# Designing a minibinder for a Komagataeibacter DUF930 protein

This site asks a binder to cover nonpolar and aromatic side chains while accommodating the charges and exposed backbone that lie among them. It spans helices, strands and loops of a DUF930 domain-containing protein from Komagataeibacter.

Target sequence: MNAMRCLCAGLGLLAMLRPACGAPVVAGPSPAERRIIDRQISRIADPATRRAVQGQDMAWQMTTFLCENAARAVLVRMGSQPHRFFLQDAGPGSQVVASAALVSGRGQFLRAGNGIEWVGFTWACHLDPATGHVVRLDVTPTGPVQAGP

Starting binder, 64 residues: MAEVRKILKKFKRSELLTLWAKALLEKGKIEKIKFKSEEEKQAYYEEYFELKDILEELIEEKED

Structure prediction before any mutation:
């Protein structure tokens, strides 16, 4: 039970280092997802605007550049006017990166038809980390809300 | 409608992408604005959406 059993140093240190000896949870985009995001950002001509976009949190960047395009068709099927939705609100935890394969959050869409009616929802953007493409985007309505996020 | 579109049609695709990015960044600030009424809020958000629609349409139409 000597040096050979203590591959990561002493027993107390090994217990403290077991999370470090295991793979840490990935808290951001995969390499493929990062490439898609960076490519979109690189097309922005103004350097100050590009830096401001790069300064947004990772949940915002992944939602904006990987997920938002897939949400339109789903929300229209649920009664949204085309392109009249937000995948965020003003509250904390509005957009969350669970892993490179999953971004989730809250949003609102403007219902098609007469009048002004915003419908709140939660969403889950399922990504393929190997390609950076959306596999599925799930939406669950949560009821009427005040206008916009 | 036609005036904003006519102006933006003269822009290069890269310039339209810059404006599009600025609109996306501005959305986060808009959420913090205190509006006097629900009607004022809706009018403001509709202007945001109309601009975003025009930009996205023109970006799609142009090639790099």
């Amino acid at each position: 039970m000597n040096a050979m059993r203590c591959l990561c140093a002493g027993l107390g240190l090994l217990a403290m280092l077991r999370p470090a000896c295991g793979a840490p949870v990935v808290a951001g985009p995969s390499p493929a997802e990062r490439r898609i995001i960076d490519r979109q950002i690189s097309r922005i001509a103004d350097p100050a605007t590009r830096r401001a976009v790069q300064g947004q949190d990772m949940a915002w960047q992944m939602t904006t550049f990987l997920c938002e395009n897939a949400a339109r068709a789903v929300l229209v099927r649920m009664g949204s006017q085309p392109h009249r939705f937000f995948l965020q609100d003003a509250g904390p935890g509005s957009q969350v990166v669970a892993s490179a394969a999953l971004v989730s959050g809250r949003g609102q869409f403007l219902r098609a038809g007469n009048g002004i009616e915003w419908v709140g929802f939660t969403w889950a953007c399922h990504l393929d980390p190997a390609t950076g493409h959306v596999v599925r985007l799930d939406v669950t309505p949560t009821g009427p809300v005040q206008a916009g996020p | 409608m036609a005036e904003v579109r006519k102006i933006l049609k003269k822009f290069k695709r890269s310039e339209l992408l810059t404006l599009w990015a600025k609109a996306l960044l501005e959305k986060g600030k808009i959420e913090k604005i205190k509006f006097k009424s629900e009607e004022e809020k809706q009018a403001y958000y509709e202007e945001y959406f109309e601009l975003k629609d025009i930009l996205e349409e023109l970006i799609e139409e142009k090639e790099d």

All structures and effects on binding described here come from computation, with no laboratory measurement behind them.

The binder's second helix runs from target Arg43 past Trp60 toward Ala90, while its third helix lies against target Arg84, Phe86, Trp118 and the C-terminal tail. Each trial changes the template, meaning the best binder so far, and is judged against it.

## Trial 1: Positions 13, 18 and 21

The second helix takes three changes: arginine 13 to tryptophan, threonine 18 to tryptophan and alanine 21 to glutamine. Arg13 sits near the like charge of target Arg43, and Ala21 rests on target Ile44. Thr18 hydrogen-bonds to the target backbone at Ala45 and Asp46 and touches Thr49.

Together they are predicted to destabilize the complex severely, leaving no reliable pose. Larger side chains may not fit at the closely packed positions 18 and 21, though no single change can be blamed.

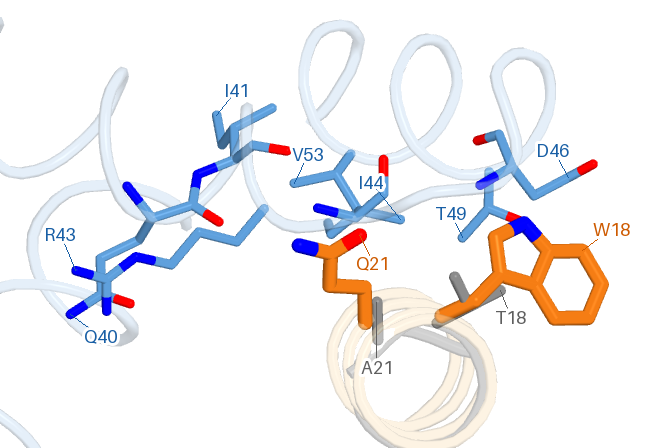
Threonine 18 to tryptophan and alanine 21 to glutamine, overlaid on the template's pose near target Ile44, Asp46 and Thr49, with old side chains gray, new ones orange and target residues blue. Only one of the repeated predictions is pictured each time, with dashes for its possible hydrogen bonds; a bond that most other predictions lack is treated as absent in the text.

## Trial 2: Positions 34, 42 and 45

This trial combines lysine 34 to asparagine, glutamine 42 to threonine and tyrosine 45 to tryptophan. Lys34 lies in a loop with no lasting target contact. In the third helix, Gln42 touches target Ile116 and hydrogen-bonds to Trp118, while Tyr45 lies against target Gly148 and Pro149.

The combination is predicted to stabilize the complex greatly and becomes the template. Trp45 rests on target Pro149, neither Asn34 nor Thr42 holds a steady contact, and binder Lys41 loses its hydrogen bond to the backbone of target Ala147. A broad indole against proline is a plausible source of the gain, but the trial does not isolate it.

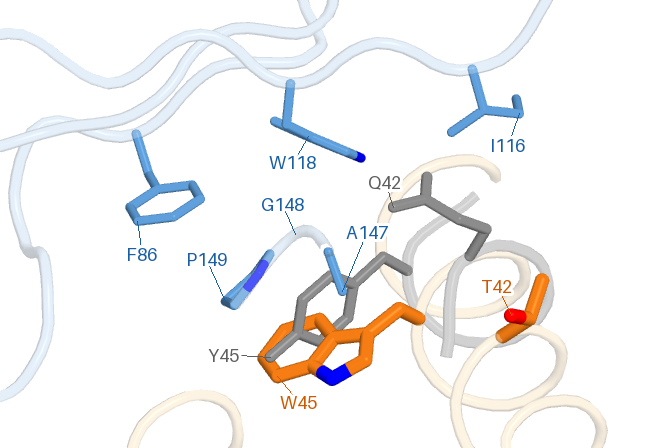
Tyrosine 45 to tryptophan and glutamine 42 to threonine, with target Ile116, Trp118 and Pro149.

## Trial 3: Position 22

Changing lysine 22 to glutamine alters a second-helix residue that only grazes target Asp46 and Thr49. Predicted stability stays about the same, and the template is kept. Gln22 hydrogen-bonds to target Thr49, and binder Glu38 meets target Gln146. An exposed hydrogen bond may do little more than replace one with water.

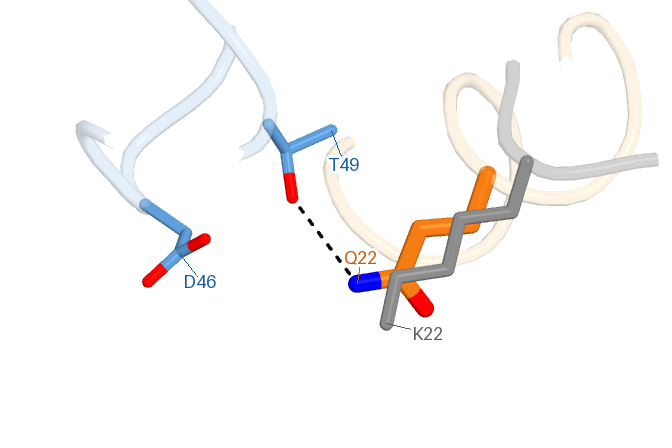
Lysine 22 to glutamine beside target Asp46 and Thr49.

## Trial 4: Position 49

In the third helix, phenylalanine 49 to leucine replaces a ring nestled among target Arg84, Phe86, Trp118 and Pro149. The change is predicted to destabilize the complex.

Leu49 reaches only Arg84 and Trp118 of these, and binder Glu46 loses its salt bridge to Arg84. New contacts elsewhere, including a salt bridge from binder Lys52 to target Glu68, do not compensate. Leucine probably fills this space less completely.

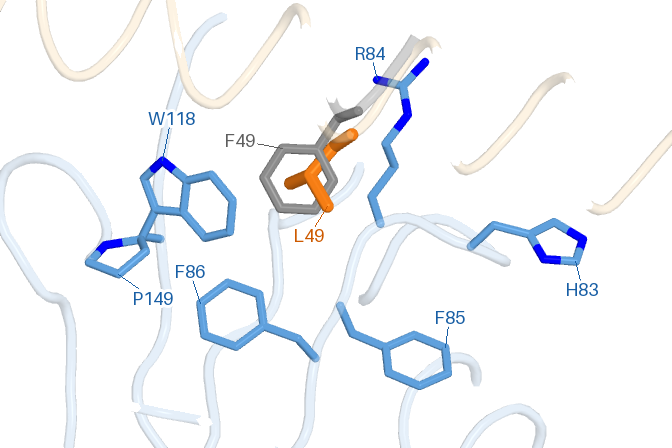
Phenylalanine 49 to leucine among target Arg84, Phe86, Trp118 and Pro149.

## Trial 5: Positions 22, 49 and 50

Here the changes are lysine 22 to arginine, phenylalanine 49 to proline and glutamate 50 to methionine. Phe49 sits against the target's strands, whereas Lys22 merely brushes target Asp46 and Thr49, and Glu50 target Arg84.

The set is predicted to destabilize the complex greatly, and no dependable pose emerges. Proline is the likeliest culprit, since it removes the ring and tends to break helices, but the other changes may contribute.

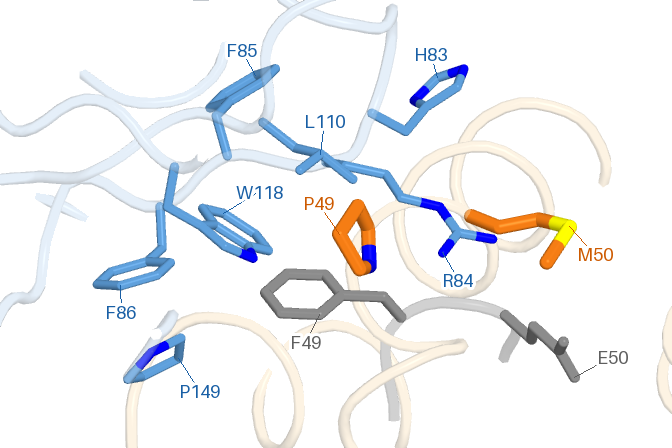
Phenylalanine 49 to proline and glutamate 50 to methionine, overlaid on the template's pose near target Arg84, Phe86 and Trp118.

## Trial 6: Position 24

Leucine 24 to methionine changes a second-helix residue that leans on target Trp60. This is predicted to destabilize the complex. Met24 still touches Trp60 and also reaches target Thr64, so the contacts do not explain the loss.

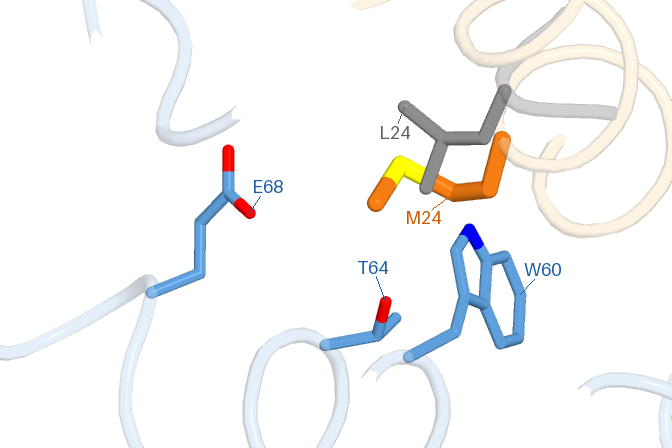
Leucine 24 to methionine with target Trp60, Thr64 and Glu68.

## Trial 7: Position 56

Glutamate 56 to leucine removes a third-helix charge that lies against target His83 and near the like charge of target Glu68. The swap is predicted to destabilize the complex strongly. Leu56 keeps the His83 contact and the apparent repulsion is gone, which leaves the result without a clear structural explanation.

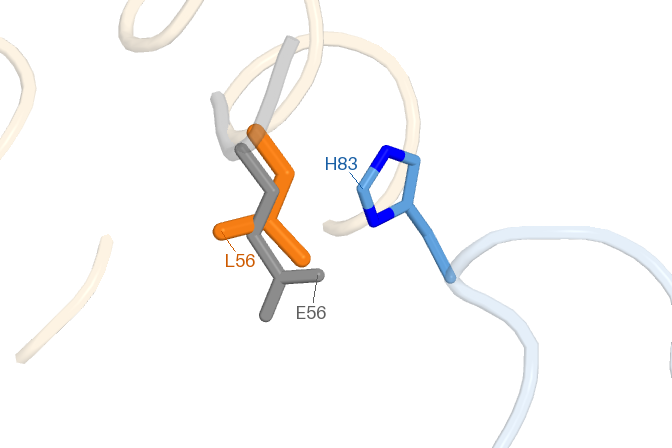
Glutamate 56 to leucine next to target His83.

## Trial 8: Position 15

Early in the second helix, glutamate 15 to aspartate shortens a side chain that scarcely reaches target Ala45. The complex is predicted to be about as stable as before, so Glu15 stays. Asp15 makes the same glancing contact with the same charge, which probably explains the indifference.

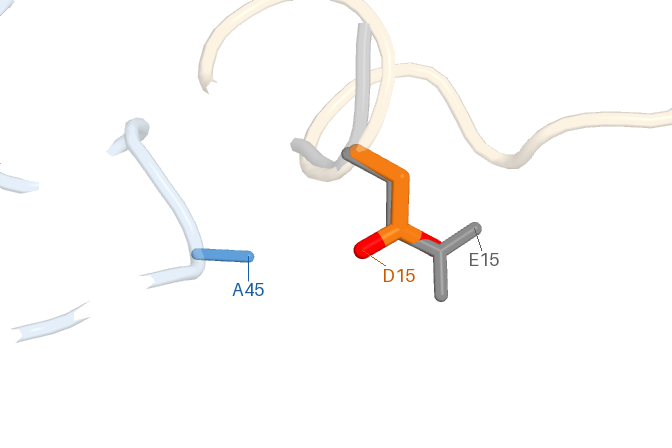
Glutamate 15 to aspartate near target Ala45.

## Trial 9: Positions 14, 17 and 24

Serine 14 to glycine and leucine 17 to isoleucine accompany leucine 24 to methionine. Ser14 shares a backbone hydrogen bond with target Ala45, Leu17 covers target Arg43 and Ile44, and Leu24 meets target Trp60.

The trio is predicted to leave stability essentially unchanged and is not carried forward. Gly14 loses the hydrogen bond, while Ile17 and Met24 keep their predecessors' partners. Since Met24 alone is unfavorable, the other changes may offset it, though the contacts do not show how.

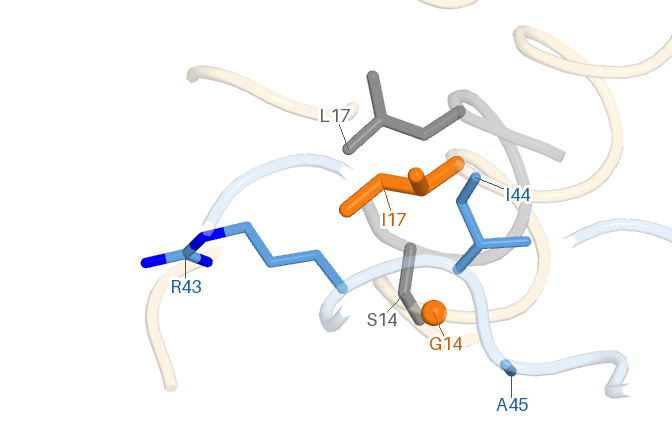
Leucine 17 to isoleucine and serine 14 to glycine along target Arg43, Ile44 and Ala45.

## Trial 10: Position 45

Tryptophan 45 to leucine puts an aliphatic side chain where the indole meets target Pro149. It is predicted to destabilize the complex sharply, and the binder cannot be placed with confidence. This single change suggests that the broad ring supplies packing that leucine cannot reproduce.

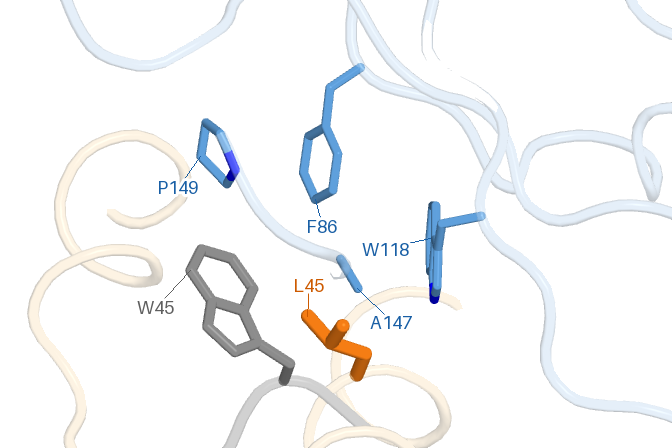
Tryptophan 45 to leucine with target Phe86, Trp118 and Pro149.

## Trial 11: Position 27

Lysine 27 to tyrosine replaces a second-helix residue that lies across target Phe86 and hydrogen-bonds to the backbone of target Gln88. A large destabilization of the complex is predicted.

Tyr27 finds no steady partner, although binder Lys52 gains a salt bridge to target Glu68. Lysine seems suited here because its flexible carbon chain can cover a ring while its amine reaches a backbone carbonyl.

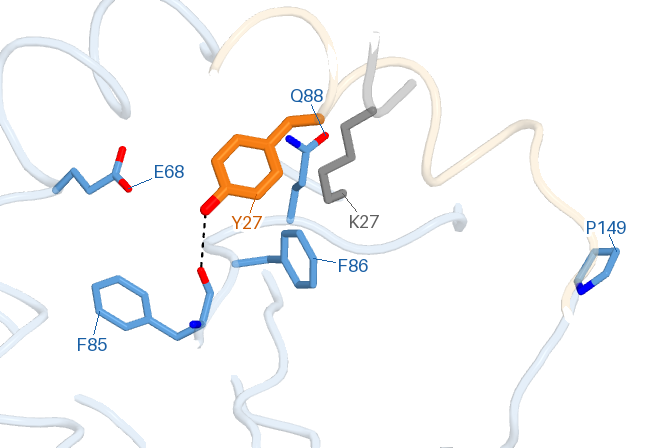
Lysine 27 to tyrosine near target Glu68, Phe86 and Gln88.

## Trial 12: Positions 45, 56 and 60

The third helix receives tryptophan 45 to valine, glutamate 56 to arginine and glutamate 60 to aspartate. Trp45 touches target Pro149, Glu56 touches target His83, and Glu60 forms a salt bridge with target Arg72.

These changes are predicted to destabilize the complex. Val45 contacts target Trp118 instead, Arg56 only skims His83, and Asp60 loses the salt bridge. Any of these could contribute. The penalty is milder than for Leu45 alone, so size at position 45 is unlikely to be the whole story.

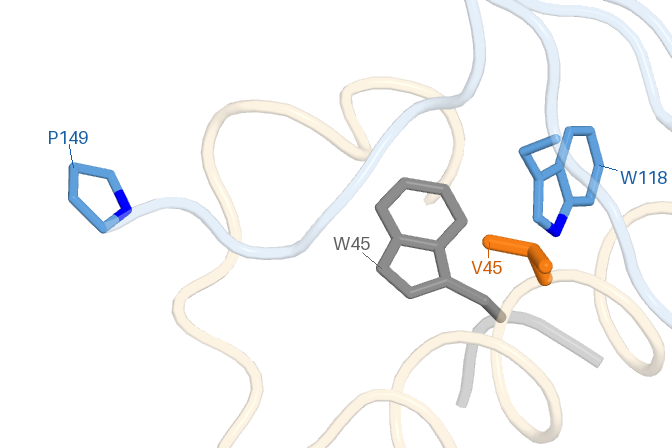
Tryptophan 45 to valine with target Trp118 and Pro149.

## Trial 13: Position 46

Glutamate 46 to lysine reverses a third-helix charge that pairs with target Arg84. The reversal is predicted to destabilize the complex greatly. Lys46 has no lasting contact and the binder shifts on the target, probably because attraction to Arg84 gives way to repulsion.

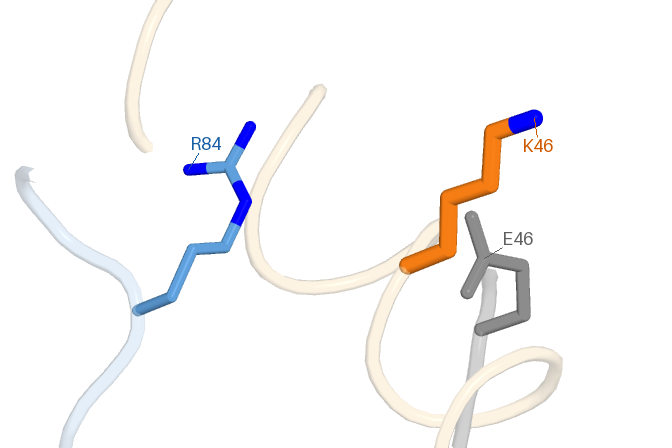
Glutamate 46 to lysine beside target Arg84.

## Trial 14: Positions 41, 56 and 60

This trial joins lysine 41 to arginine with glutamate 56 to valine and glutamate 60 to lysine. Lys41 lightly touches the target's tail from Ala147 to Pro149, while the glutamates meet target His83 and Arg72, respectively.

The net effect is a predicted destabilization of the complex. Arg41 hydrogen-bonds to target Gln108 and lies against Trp118 and Ala147, and binder Lys52 pairs with target Glu68, but Val56 and Lys60 both disengage. Losing the glutamates may outweigh whatever Arg41 offers.

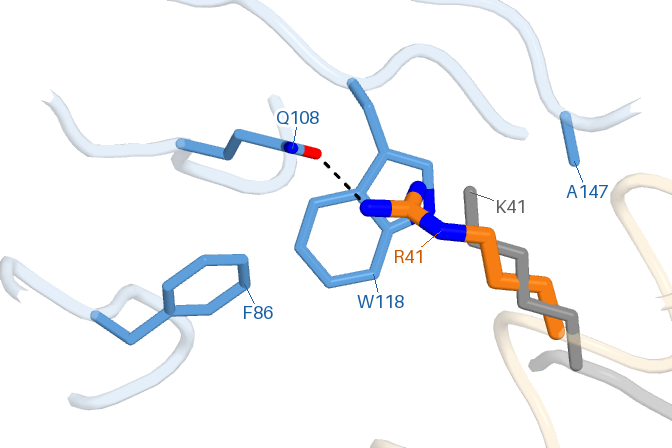
Lysine 41 to arginine near target Gln108, Trp118 and Ala147, with the template overlaid on the new pose.

## Trial 15: Position 49

Phenylalanine 49 to tyrosine adds a hydroxyl to the ring seated among target Arg84, Phe86, Trp118 and Pro149. The addition is predicted to destabilize the complex severely.

Tyr49 now lies along target His83, Arg84 and Phe85 and hydrogen-bonds to the Phe85 backbone, while binder Glu38 picks up target Gln146 and Ala147. Satisfying the hydroxyl may draw the ring away from Phe86 and Trp118, at a cost the new contacts do not repay.

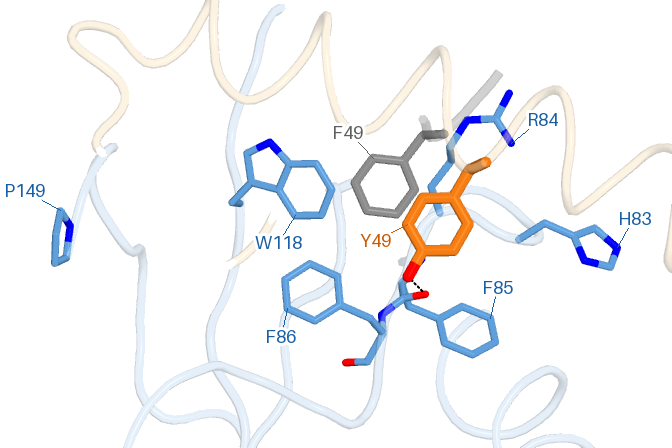
Phenylalanine 49 to tyrosine with target His83 through Phe86 and Trp118.

## Trial 16: Position 45

With tryptophan 45 to aspartate, a short acid replaces the ring on target Pro149. This is predicted to destabilize the complex greatly, and no trustworthy pose remains. Aspartate probably forfeits the packing and brings a charge into largely nonpolar surroundings.

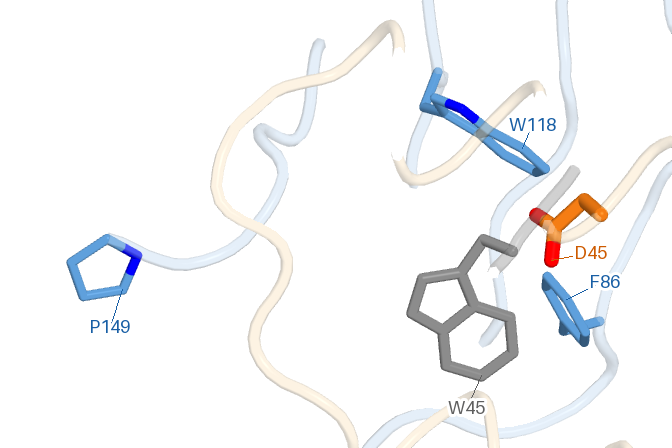
Tryptophan 45 to aspartate with target Phe86, Trp118 and Pro149.

## Trial 17: Position 57

Glutamate 57 to leucine alters another third-helix neighbor of target His83. It is predicted neither to stabilize nor to destabilize the complex appreciably, and the template stands. Leu57 makes no steady contact, while binder Glu38 engages target Ala147. Either the lost contact matters little or the new one balances it.

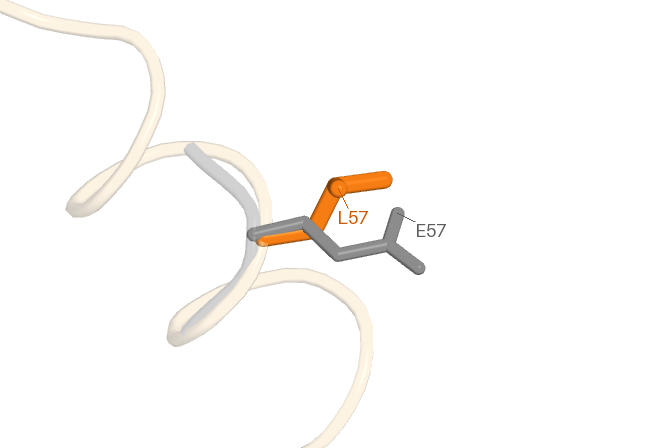
Glutamate 57 to leucine, with the template overlaid on the new pose and no target residue near enough to draw.

## Trial 18: Position 31

In the second helix, glutamate 31 to glutamine neutralizes a charge lying close to target Asp89. The change is predicted to stabilize the complex and is kept.

Gln31 hydrogen-bonds to both the side chain and backbone of Asp89 and rests on target Phe86. The amide likely helps by removing repulsion and supplying a hydrogen-bond donor in nearly the same shape.

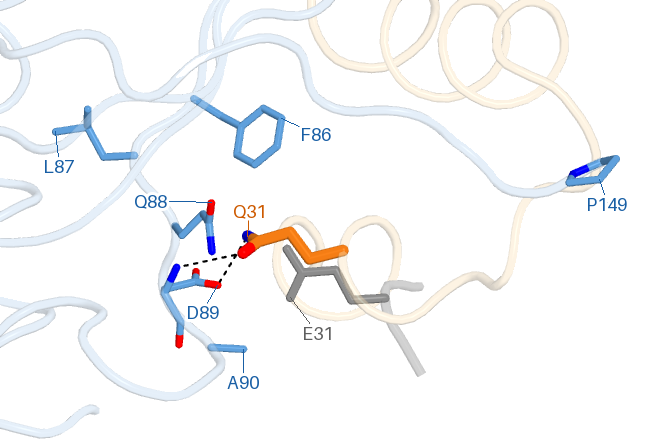
Glutamate 31 to glutamine with target Phe86, Asp89 and Ala90.

## The resulting design and what the target wants

The best design comes from trial 18 and carries glutamate 31 to glutamine, lysine 34 to asparagine, glutamine 42 to threonine and tyrosine 45 to tryptophan. Together these are predicted to stabilize the complex greatly relative to the start. In its confidently modelled interface, Trp45 lies against target Phe86 and Trp118, and Thr42 touches target Ile116 and hydrogen-bonds to Trp118.

Final sequence: MAEVRKILKKFKRSELLTLWAKALLEKGKIQKINFKSEEEKTAYWEEYFELKDILEELIEEKED

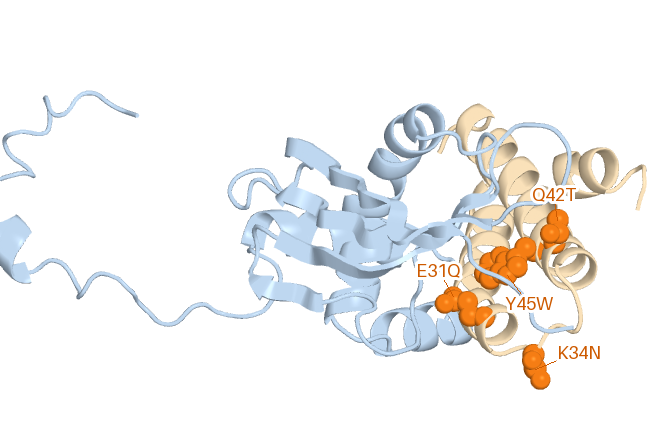
The whole final complex, with the target pale blue, the binder pale orange and side chains that differ from the start as orange spheres.

The predictions favor an aromatic center, with binder Trp45 and Phe49 covering the target surface around Phe86 and Trp118. Around it they favor Glu46 opposite target Arg84, Lys27 reaching the target backbone at Leu87 or Gln88, and a neutral amide at position 31 beside target Asp89. Leu24 and Glu56 are also worth keeping, for less evident reasons. Support for Thr18, Ala21 and Glu60 comes only from combined changes, while positions 15, 22 and 57 tolerate the single substitutions tried.

The predictions disfavor smaller nonaromatic residues at binder positions 45 and 49, tyrosine at 27 or 49, a positive charge at 46 and leucine at 56. They also caution against judging by contacts alone: added hydrogen bonds often bring no predicted gain, and removing an apparent charge clash helps with glutamine at 31 but hurts with leucine at 56.